# Fitting a minibinder to a Paenibacillus HTH crp-type protein

A single cysteine, the only one in the target sequence, sits on a leucine-rich helix with arginines lying beyond it. This is the site offered by an HTH crp-type domain-containing protein from Paenibacillus, and a 78-residue minibinder meets it with its second and third helices. Every structure and binding outcome here is computed, not measured.

Target sequence: MQNHRFNNELLRHLSYKLLTCTTASRINLLASVEERLASYLLTTQLQNEFGKEIHTPHIPEIASLIGTTARHVNRVIQKLSDDNILRKEQKKITVLDWERLDELSNGLRYE

Starting binder: SLYEILESFYEESSSSVELVAKIEELVEDFQDGFYDAMDSPISLSEKERLIDIREDFLLSVVAFLDEVRRRLDEAANN

Predicted starting complex, target first:
């Protein structure tokens, strides 16, 4: 009986999580992960006048906020690092070229 | 088909924890592929079609989860 209630709650939680995924706006989904990550970094760093760094332990949280997977975020970060737009270190990400990052955002802003 | 895959997961699983883990992996794999496709140079019309496909996929998984919960409720009442 307690196992049934526990099992039912696990399934309900997953169902709720998936339903929440379906309510994402189409505008957010039409933007590429590259555009969304660029916009997130711009928004976060502009609001934090002292920070040009993002701590890498937060990658799963970033992925959740912009509606993608951690694997995809890491791939985009690597691509941008290879292009010298940002630098990835063990614990942080440093933006090297804000103008190019802004171009990648394609005008998308997280309000 | 998606239903056959999900039903196989249900039959293979000895617990809801195990079933949830399999479904979460399937959904993560689907969504990773979806975002890869959305990042490709395809038309807006094709992107909108992919979004519809994603919605249908997620809702189908939700419907299956609701069916499994119904089966568990029936089993508990017997």
């Amino acid at each position: 009986m307690q196992n049934h209630r526990f099992n039912n709650e696990l399934l309900r939680h997953l169902s709720y999580k998936l339903l929440t995924c379906t309510t994402a706006s189409r505008i957010n989904l039409l933007a590429s992960v590259e555009e969304r990550l660029a916009s997130y970094l711009l928004t976060t760093q502009l609001q934090n006048e002292f920070g040009k760094e993002i701590h890498t332990p937060h990658i799963p949280e970033i992925a959740s906020l912009i509606g993608t997977t951690a694997r995809h975020v890491n791939r985009v970060i690597q691509k941008l690092s290879d292009d010298n737009i940002l630098r990835k270190e063990q614990k942080k990400i440093t933006v090297l070229d804000w103008e190019r990052l802004d171009e990648l955002s394609n005008g998308l802003r997280y309000e | 088909s998606l239903y056959e895959i999900l039903e196989s997961f249900y039959e293979e699983s000895s617990s809801s924890v195990e079933l949830v883990a399999k479904i979460e992996e399937l959904v993560e794999d689907f969504q990773d592929g979806f975002y890869d496709a959305m990042d490709s140079p395809i038309s807006l019309s094709e992107k909108e079609r992919l979004i519809d496909i994603r919605e249908d996929f997620l809702l189908s998984v939700v419907a299956f989860l609701d069916e499994v919960r119904r089966r568990l409720d029936e089993a508990a009442n017997n």

Each trial mutates the parent sequence, meaning the best binder up to that point.

## Contacts along both helices

Is a variant carrying S16E, Q31N and Y35E on helix 2 predicted to bind more weakly or more strongly than the starting binder?

Result: Much more strongly, by prediction. The binder's Ser16 lies against target Asn7, whereas Glu16 reaches Leu11. Gln31 only grazes target Cys21, but the shorter Asn31 hydrogen-bonds to Thr68 and rests on Thr69. Glu35 gives up the tyrosine's contacts with target Gly67 and Thr68, keeps Val33, and adds His72 and a salt bridge to Arg36.

An acid plausibly suits this arginine-rich region, although no mutation can take the credit alone. All three enter the parent sequence.

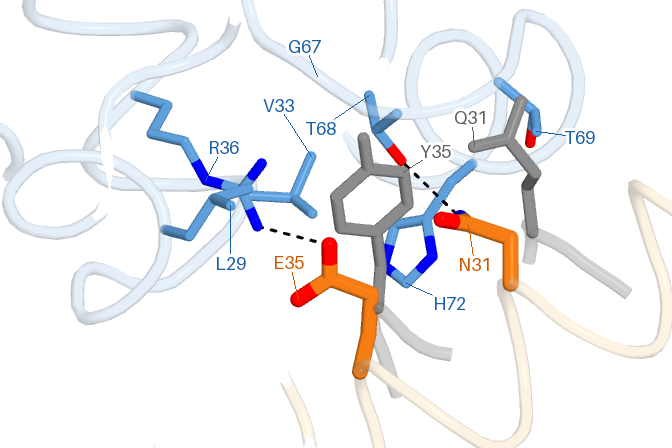
Y35E and Q31N near target Val33, Arg36, Thr68, Thr69 and His72, with old side chains gray, new ones orange and target residues blue. Here and below, any dashes link polar atoms that lie close in one sampled model; the text follows the consensus of the predictions, so the two can differ.

Does L72N, late in helix 3, reduce predicted binding?

Result: Yes, predicted binding falls sharply. The binder's Leu72 only brushes target Leu11, while Asn72 touches Phe6 and hydrogen-bonds to Asn8. Elsewhere, binder Glu28 loses a hydrogen bond to target Thr69. The new contacts do not explain the fall, though asparagine is both more polar and less helix-friendly than leucine. Leu72 stays.

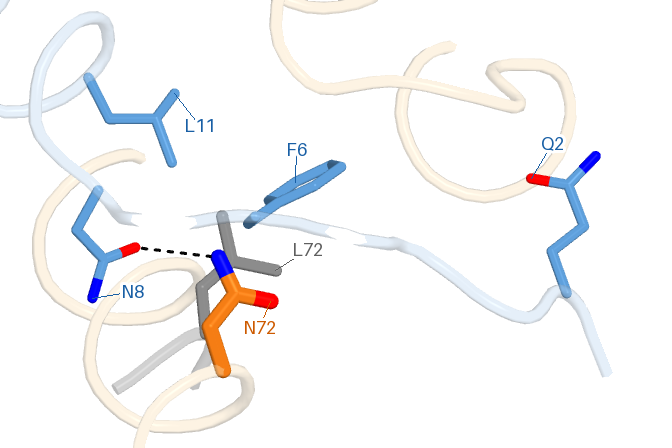
L72N beside target Phe6, Asn8 and Leu11.

What do K47I, V61M and L65V, all on helix 3, do to computed affinity?

Result: They lower predicted affinity greatly. In the parent sequence, Lys47 rests on target Leu30, Val61 on Leu18, and Leu65 on Leu14 and Ser15. The variant cannot be placed reliably, so its contacts are unknown. Resizing side chains may spoil a close hydrophobic fit, but the blame cannot be divided, and none is kept.

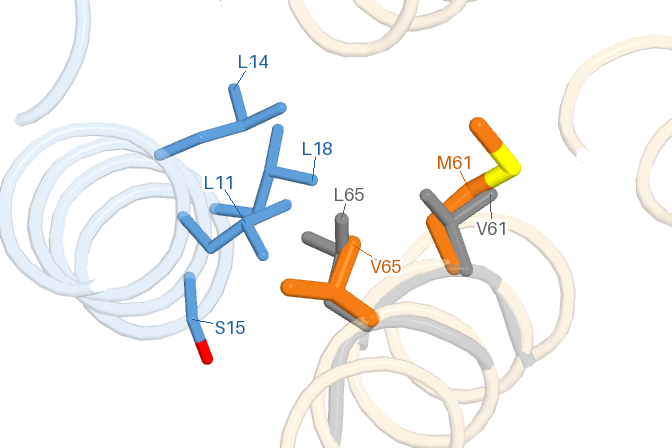
L65V and V61M near target Leu14, Ser15 and Leu18, with the variant laid onto the earlier design's pose.

Is the D29S variant better, worse or the same as the parent sequence?

Result: Much worse, as modelled. The binder's Asp29, on helix 2, forms a salt bridge with target Arg71. Serine is shorter and uncharged, and no dependable binding arrangement emerges with it. The charge pair probably matters, and Asp29 stays.

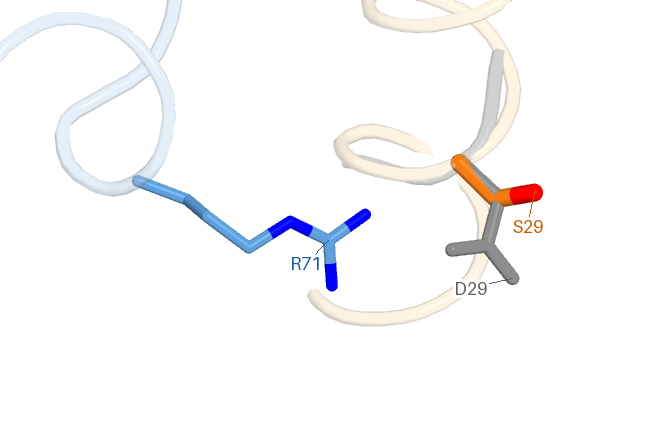
D29S and target Arg71, with the variant superposed on the earlier design's pose.

## Helix 2 and the leucine-rich face

Is the E16A variant expected to gain or lose affinity?

Result: It is expected to lose a great deal. The binder's Glu16 lies against target Leu11, near the start of the target's leucine-rich helix. Alanine has neither its reach nor its carboxylate, and the modelled complex becomes uncertain. Glu16 is retained.

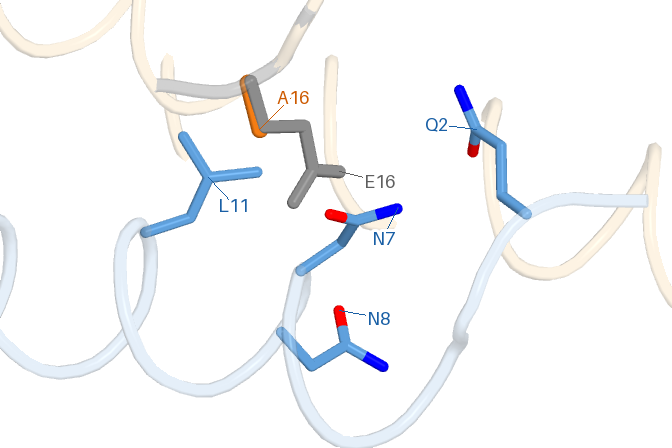
E16A near target Asn7, Asn8 and Leu11, with the variant set onto the earlier design's pose.

Is modelled binding gained or reduced with I23V?

Result: Neither; predicted binding is about unchanged. The binder's Ile23 touches target Leu14, and so does Val23. Both are branched and hydrophobic, and the extra carbon of isoleucine appears dispensable. With no clear gain, the parent sequence keeps Ile23.

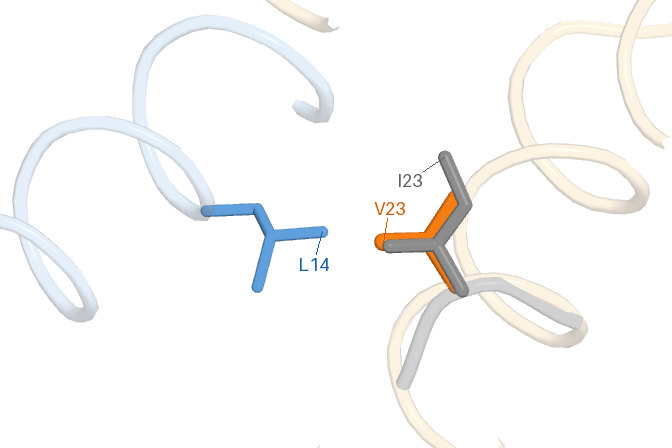
I23V next to target Leu14.

Would the K22L variant be expected to bind more weakly or more strongly than the parent sequence?

Result: More strongly, as predicted here. Neither lysine nor leucine at this helix 2 position makes a steady contact with the target, so direct contacts do not explain the gain. Leucine might steady the binder's own fold, or removing a positive charge might help near an arginine-rich site. K22L is carried forward.

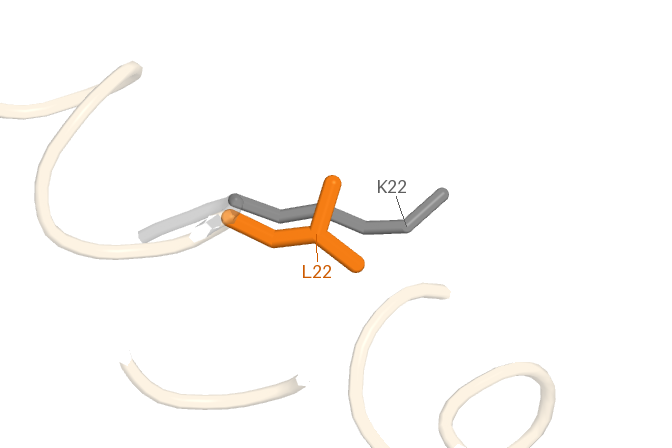
K22L, with no target residue close enough to be drawn.

## The middle and ends of the interface

Does L59G reduce computed binding?

Result: Yes, predicted binding drops steeply. The binder's Leu59, midway along helix 3, sits against target Thr22. With glycine there, the binder has no trustworthy placement. Glycine removes the side chain and tends to loosen helices, so the cost could lie in the fold as well as the contact. Leu59 stays.

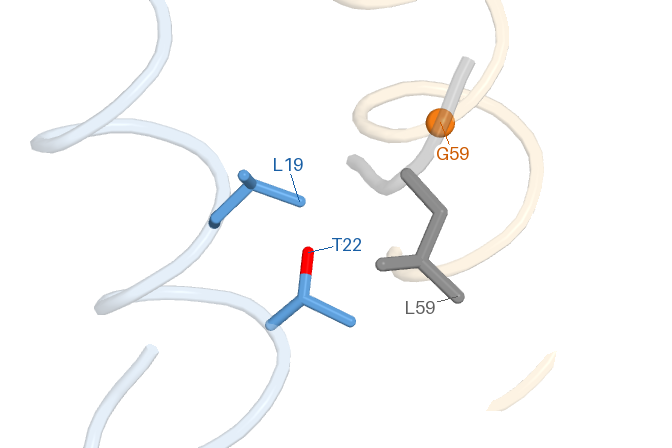
L59G near target Leu19 and Thr22.

What does E16A do to modelled affinity now that the parent sequence carries Leu22?

Result: It again lowers predicted affinity greatly. In this parent's model, Glu16 nestles against target Phe6, Asn8, Leu10 and Leu11 and hydrogen-bonds to the backbone from Asn8 through Leu11. A carboxylate suits the exposed backbone NH groups at the start of a helix. Alanine cannot make such bonds, its complex is unresolved, and Glu16 remains.

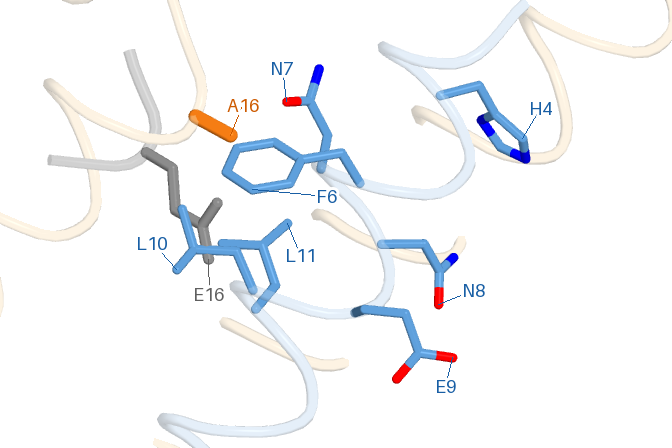
E16A beside target Phe6 and the stretch from Asn7 to Leu11.

Is the E35F variant better, worse or the same?

Result: Far worse, according to the prediction. The binder's Glu35 contacts target Val33 and His72 and pairs with Arg36. Phenylalanine puts a bulky neutral ring in place of that charge, and no convincing complex results. This suggests that the salt bridge is worth more than added hydrophobic surface, and Glu35 is kept.

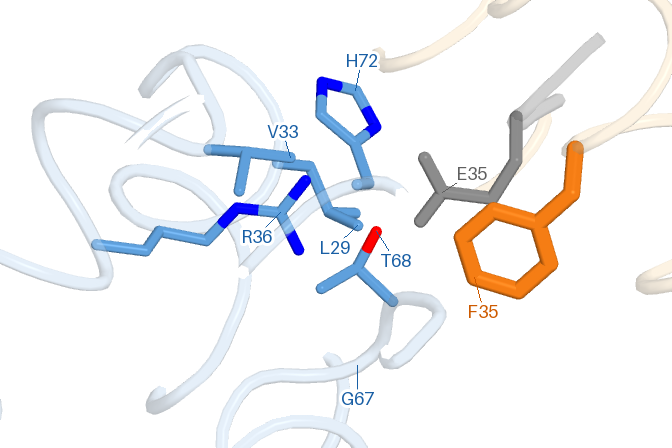
E35F among target Val33, Arg36, Thr68 and His72.

Is the E16S variant, which restores the starting residue, expected to gain or lose affinity?

Result: It is expected to lose heavily. Serine can hydrogen-bond, but is probably too short to reach the target backbone from Asn8 to Leu11 as Glu16 does. The binder's position becomes uncertain, as with alanine. This reversal singles out Glu16 as important to the current parent sequence, which keeps it.

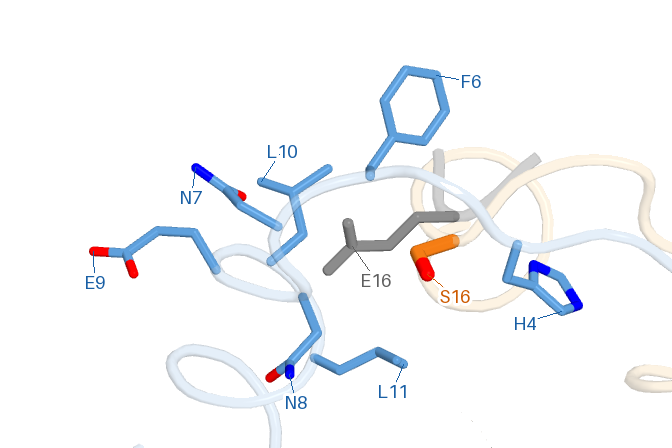
E16S near target residues Phe6 to Leu11, with the variant laid onto the earlier design's pose.

## The threonine loop

Is computed binding gained or reduced with N31Y?

Result: Reduced, and by a wide predicted margin. The binder's Asn31 hydrogen-bonds to target Thr68 and Thr69. Tyr31 touches both threonines and Cys21 but makes neither bond, while binder Glu55 gains a salt bridge to target Arg26. The loop seems to prefer a compact hydrogen-bonding partner to a large ring, so Asn31 stays.

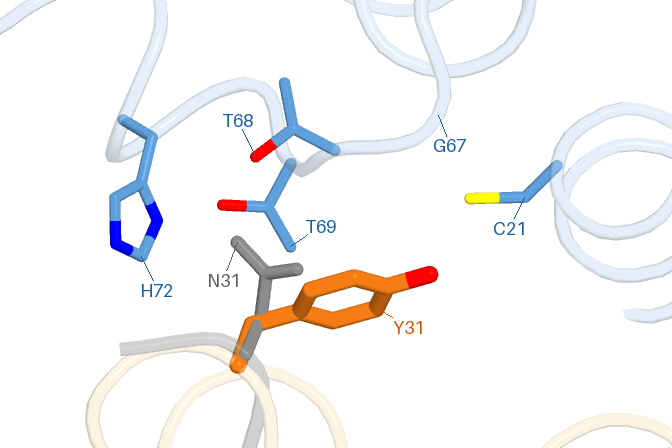
N31Y near target Cys21, Thr68 and Thr69.

Is the V27H variant predicted to bind more weakly or more strongly than the parent sequence?

Result: More strongly, in the prediction. The binder's Val27 touches target Leu18, and His27 keeps that contact while extending to Thr69. Its partly polar ring may suit the boundary between the leucines and the loop.

Other binder contacts shift too: Val20 regains target Leu14, Asn31 settles against Thr68, and Glu16 trades Phe6 and Asn8 for a hydrogen bond to Asn7. V27H joins the parent sequence.

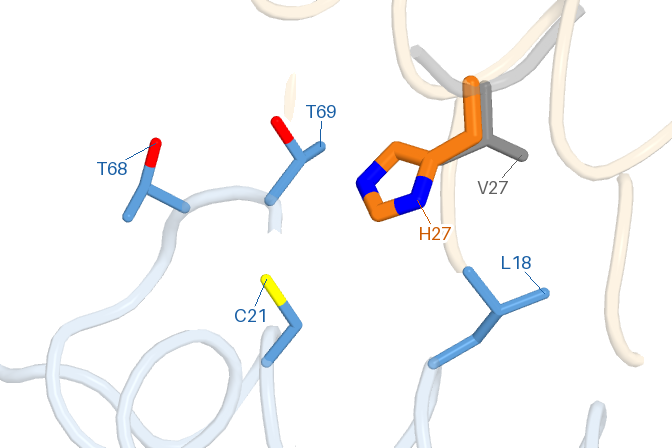
V27H among target Leu18, Cys21, Thr68 and Thr69.

## Helix 3 and its neighbours

Does L72F reduce modelled binding?

Result: No, predicted binding holds at about the same level. The binder's Leu72 now lies against target His4, Asn7 and Asn8, whereas Phe72 turns to Leu11. Binder Val68 loses its own contact with Leu11, and Asp73 loses its hydrogen bond to target His4, so gains and losses may cancel. Together with L72N, this suggests that position 72 favors a hydrophobic side chain but tolerates different shapes. Leu72 stays.

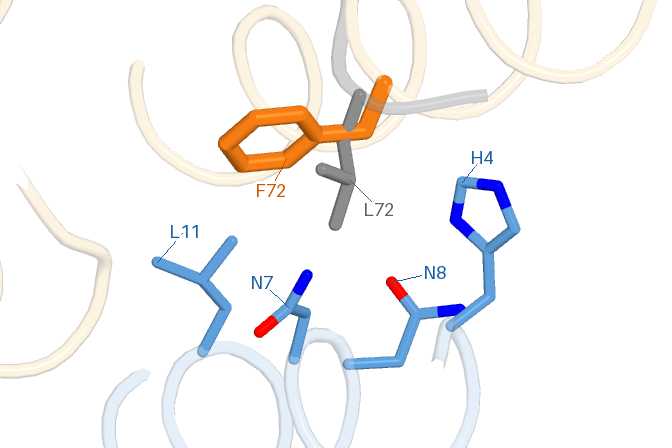
L72F near target His4, Asn7, Asn8 and Leu11.

What do E16Q, E35S and L59Q together do to computed affinity?

Result: They lower it markedly in the prediction. In the parent sequence, Glu16 hydrogen-bonds to target Asn7, Glu35 pairs with Arg36, and Leu59 only skims Leu19 and Thr22. The variant removes both charges, makes position 59 polar and yields no reliable complex. All three positions have proved sensitive on their own, but the share of each mutation here is unknown. None is adopted.

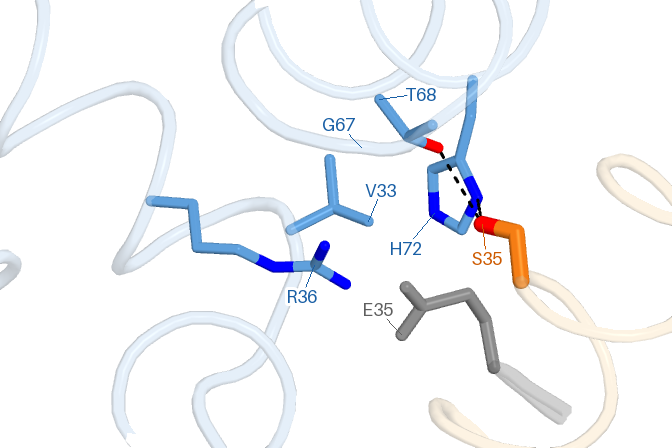
E35S near target Val33, Arg36 and His72.

Is a variant with H27S, E28D and I51Q better, worse or the same?

Result: Much worse, as computed. The binder's His27 spans target Leu18 and Thr69, Glu28 forms a salt bridge with Arg71, and Ile51 lies against Arg26 and Leu29. The variant's placement is too uncertain to show new contacts. Shorter side chains at 27 and 28 could fall short of their partners, and glutamine could weaken hydrophobic contact at 51, but these effects cannot be separated. The parent sequence stands.

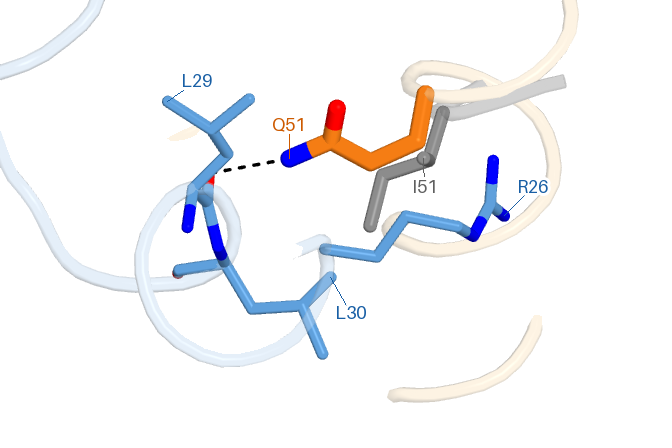
I51Q beside target Arg26, Leu29 and Leu30.

Is the L65Y variant expected to gain or lose affinity?

Result: It is expected to lose substantially. The binder's Leu65 fits against target Leu14 and Ser15, and with tyrosine no credible arrangement is found. The larger ring may crowd this spot. Since the earlier variant containing the smaller valine also fared badly, leucine may be a close match, though that variant had other mutations. Leu65 stays.

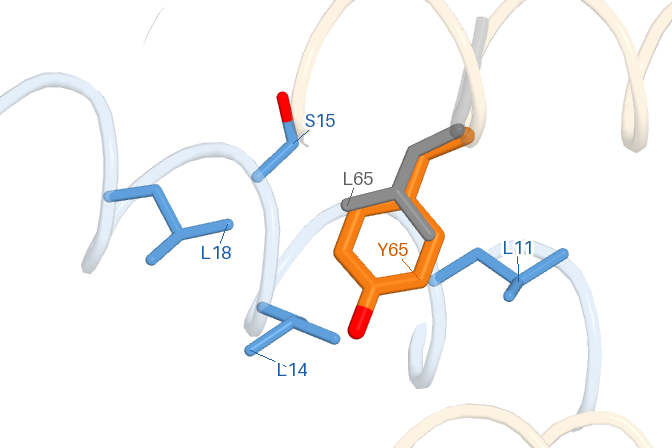
L65Y near target Leu11, Leu14, Ser15 and Leu18, with the variant superposed on the earlier design's pose.

## The whole interface

The best design overall carries S16E, K22L, V27H, Q31N and Y35E. It is predicted to bind far better than the starting binder, and its interface is modelled with confidence.

Final binder: SLYEILESFYEESSSEVELVALIEELHEDFNDGFEDAMDSPISLSEKERLIDIREDFLLSVVAFLDEVRRRLDEAANN

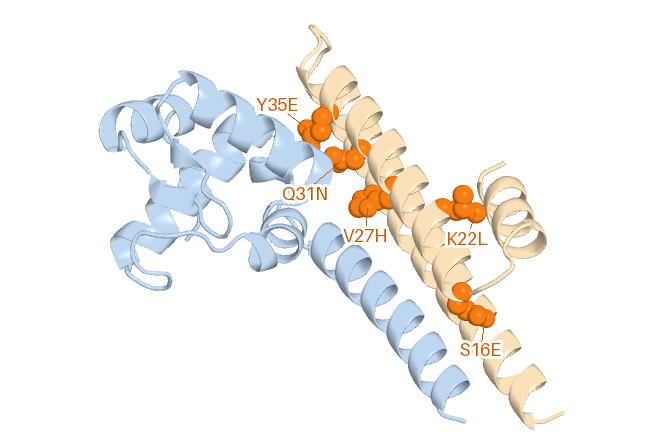
The final complex, with the target pale blue, the binder pale orange and side chains that differ from the start as orange spheres.

The predictions favor a hydrophobic centre. Binder Val17, Val20, Ile23, Val61, Val62, Leu65 and Val68 cover the target's leucines from Leu10 to Leu19, with Leu58 against Cys21 and Thr22. Valine also serves at binder position 23, and phenylalanine at 72. Leucine is preferred to lysine at 22, despite making no steady contact.

Around that centre, the predictions favor acids and well-fitted polar groups. Binder Glu16 meets the start of the target's leucine-rich helix, while His27 and Asn31 meet the threonine loop. Binder Glu28, Asp29 and Asp32 pair with target Arg71, and Glu35 with Arg36. Binder Glu48, Asp52 and Glu55 pair with target Arg26, although they are not tested by mutation.

The changes to avoid, on these predictions, are alanine or serine at binder position 16, loss of the acid at 29 or 35, tyrosine at 31 or 65, glycine at 59 and asparagine at 72.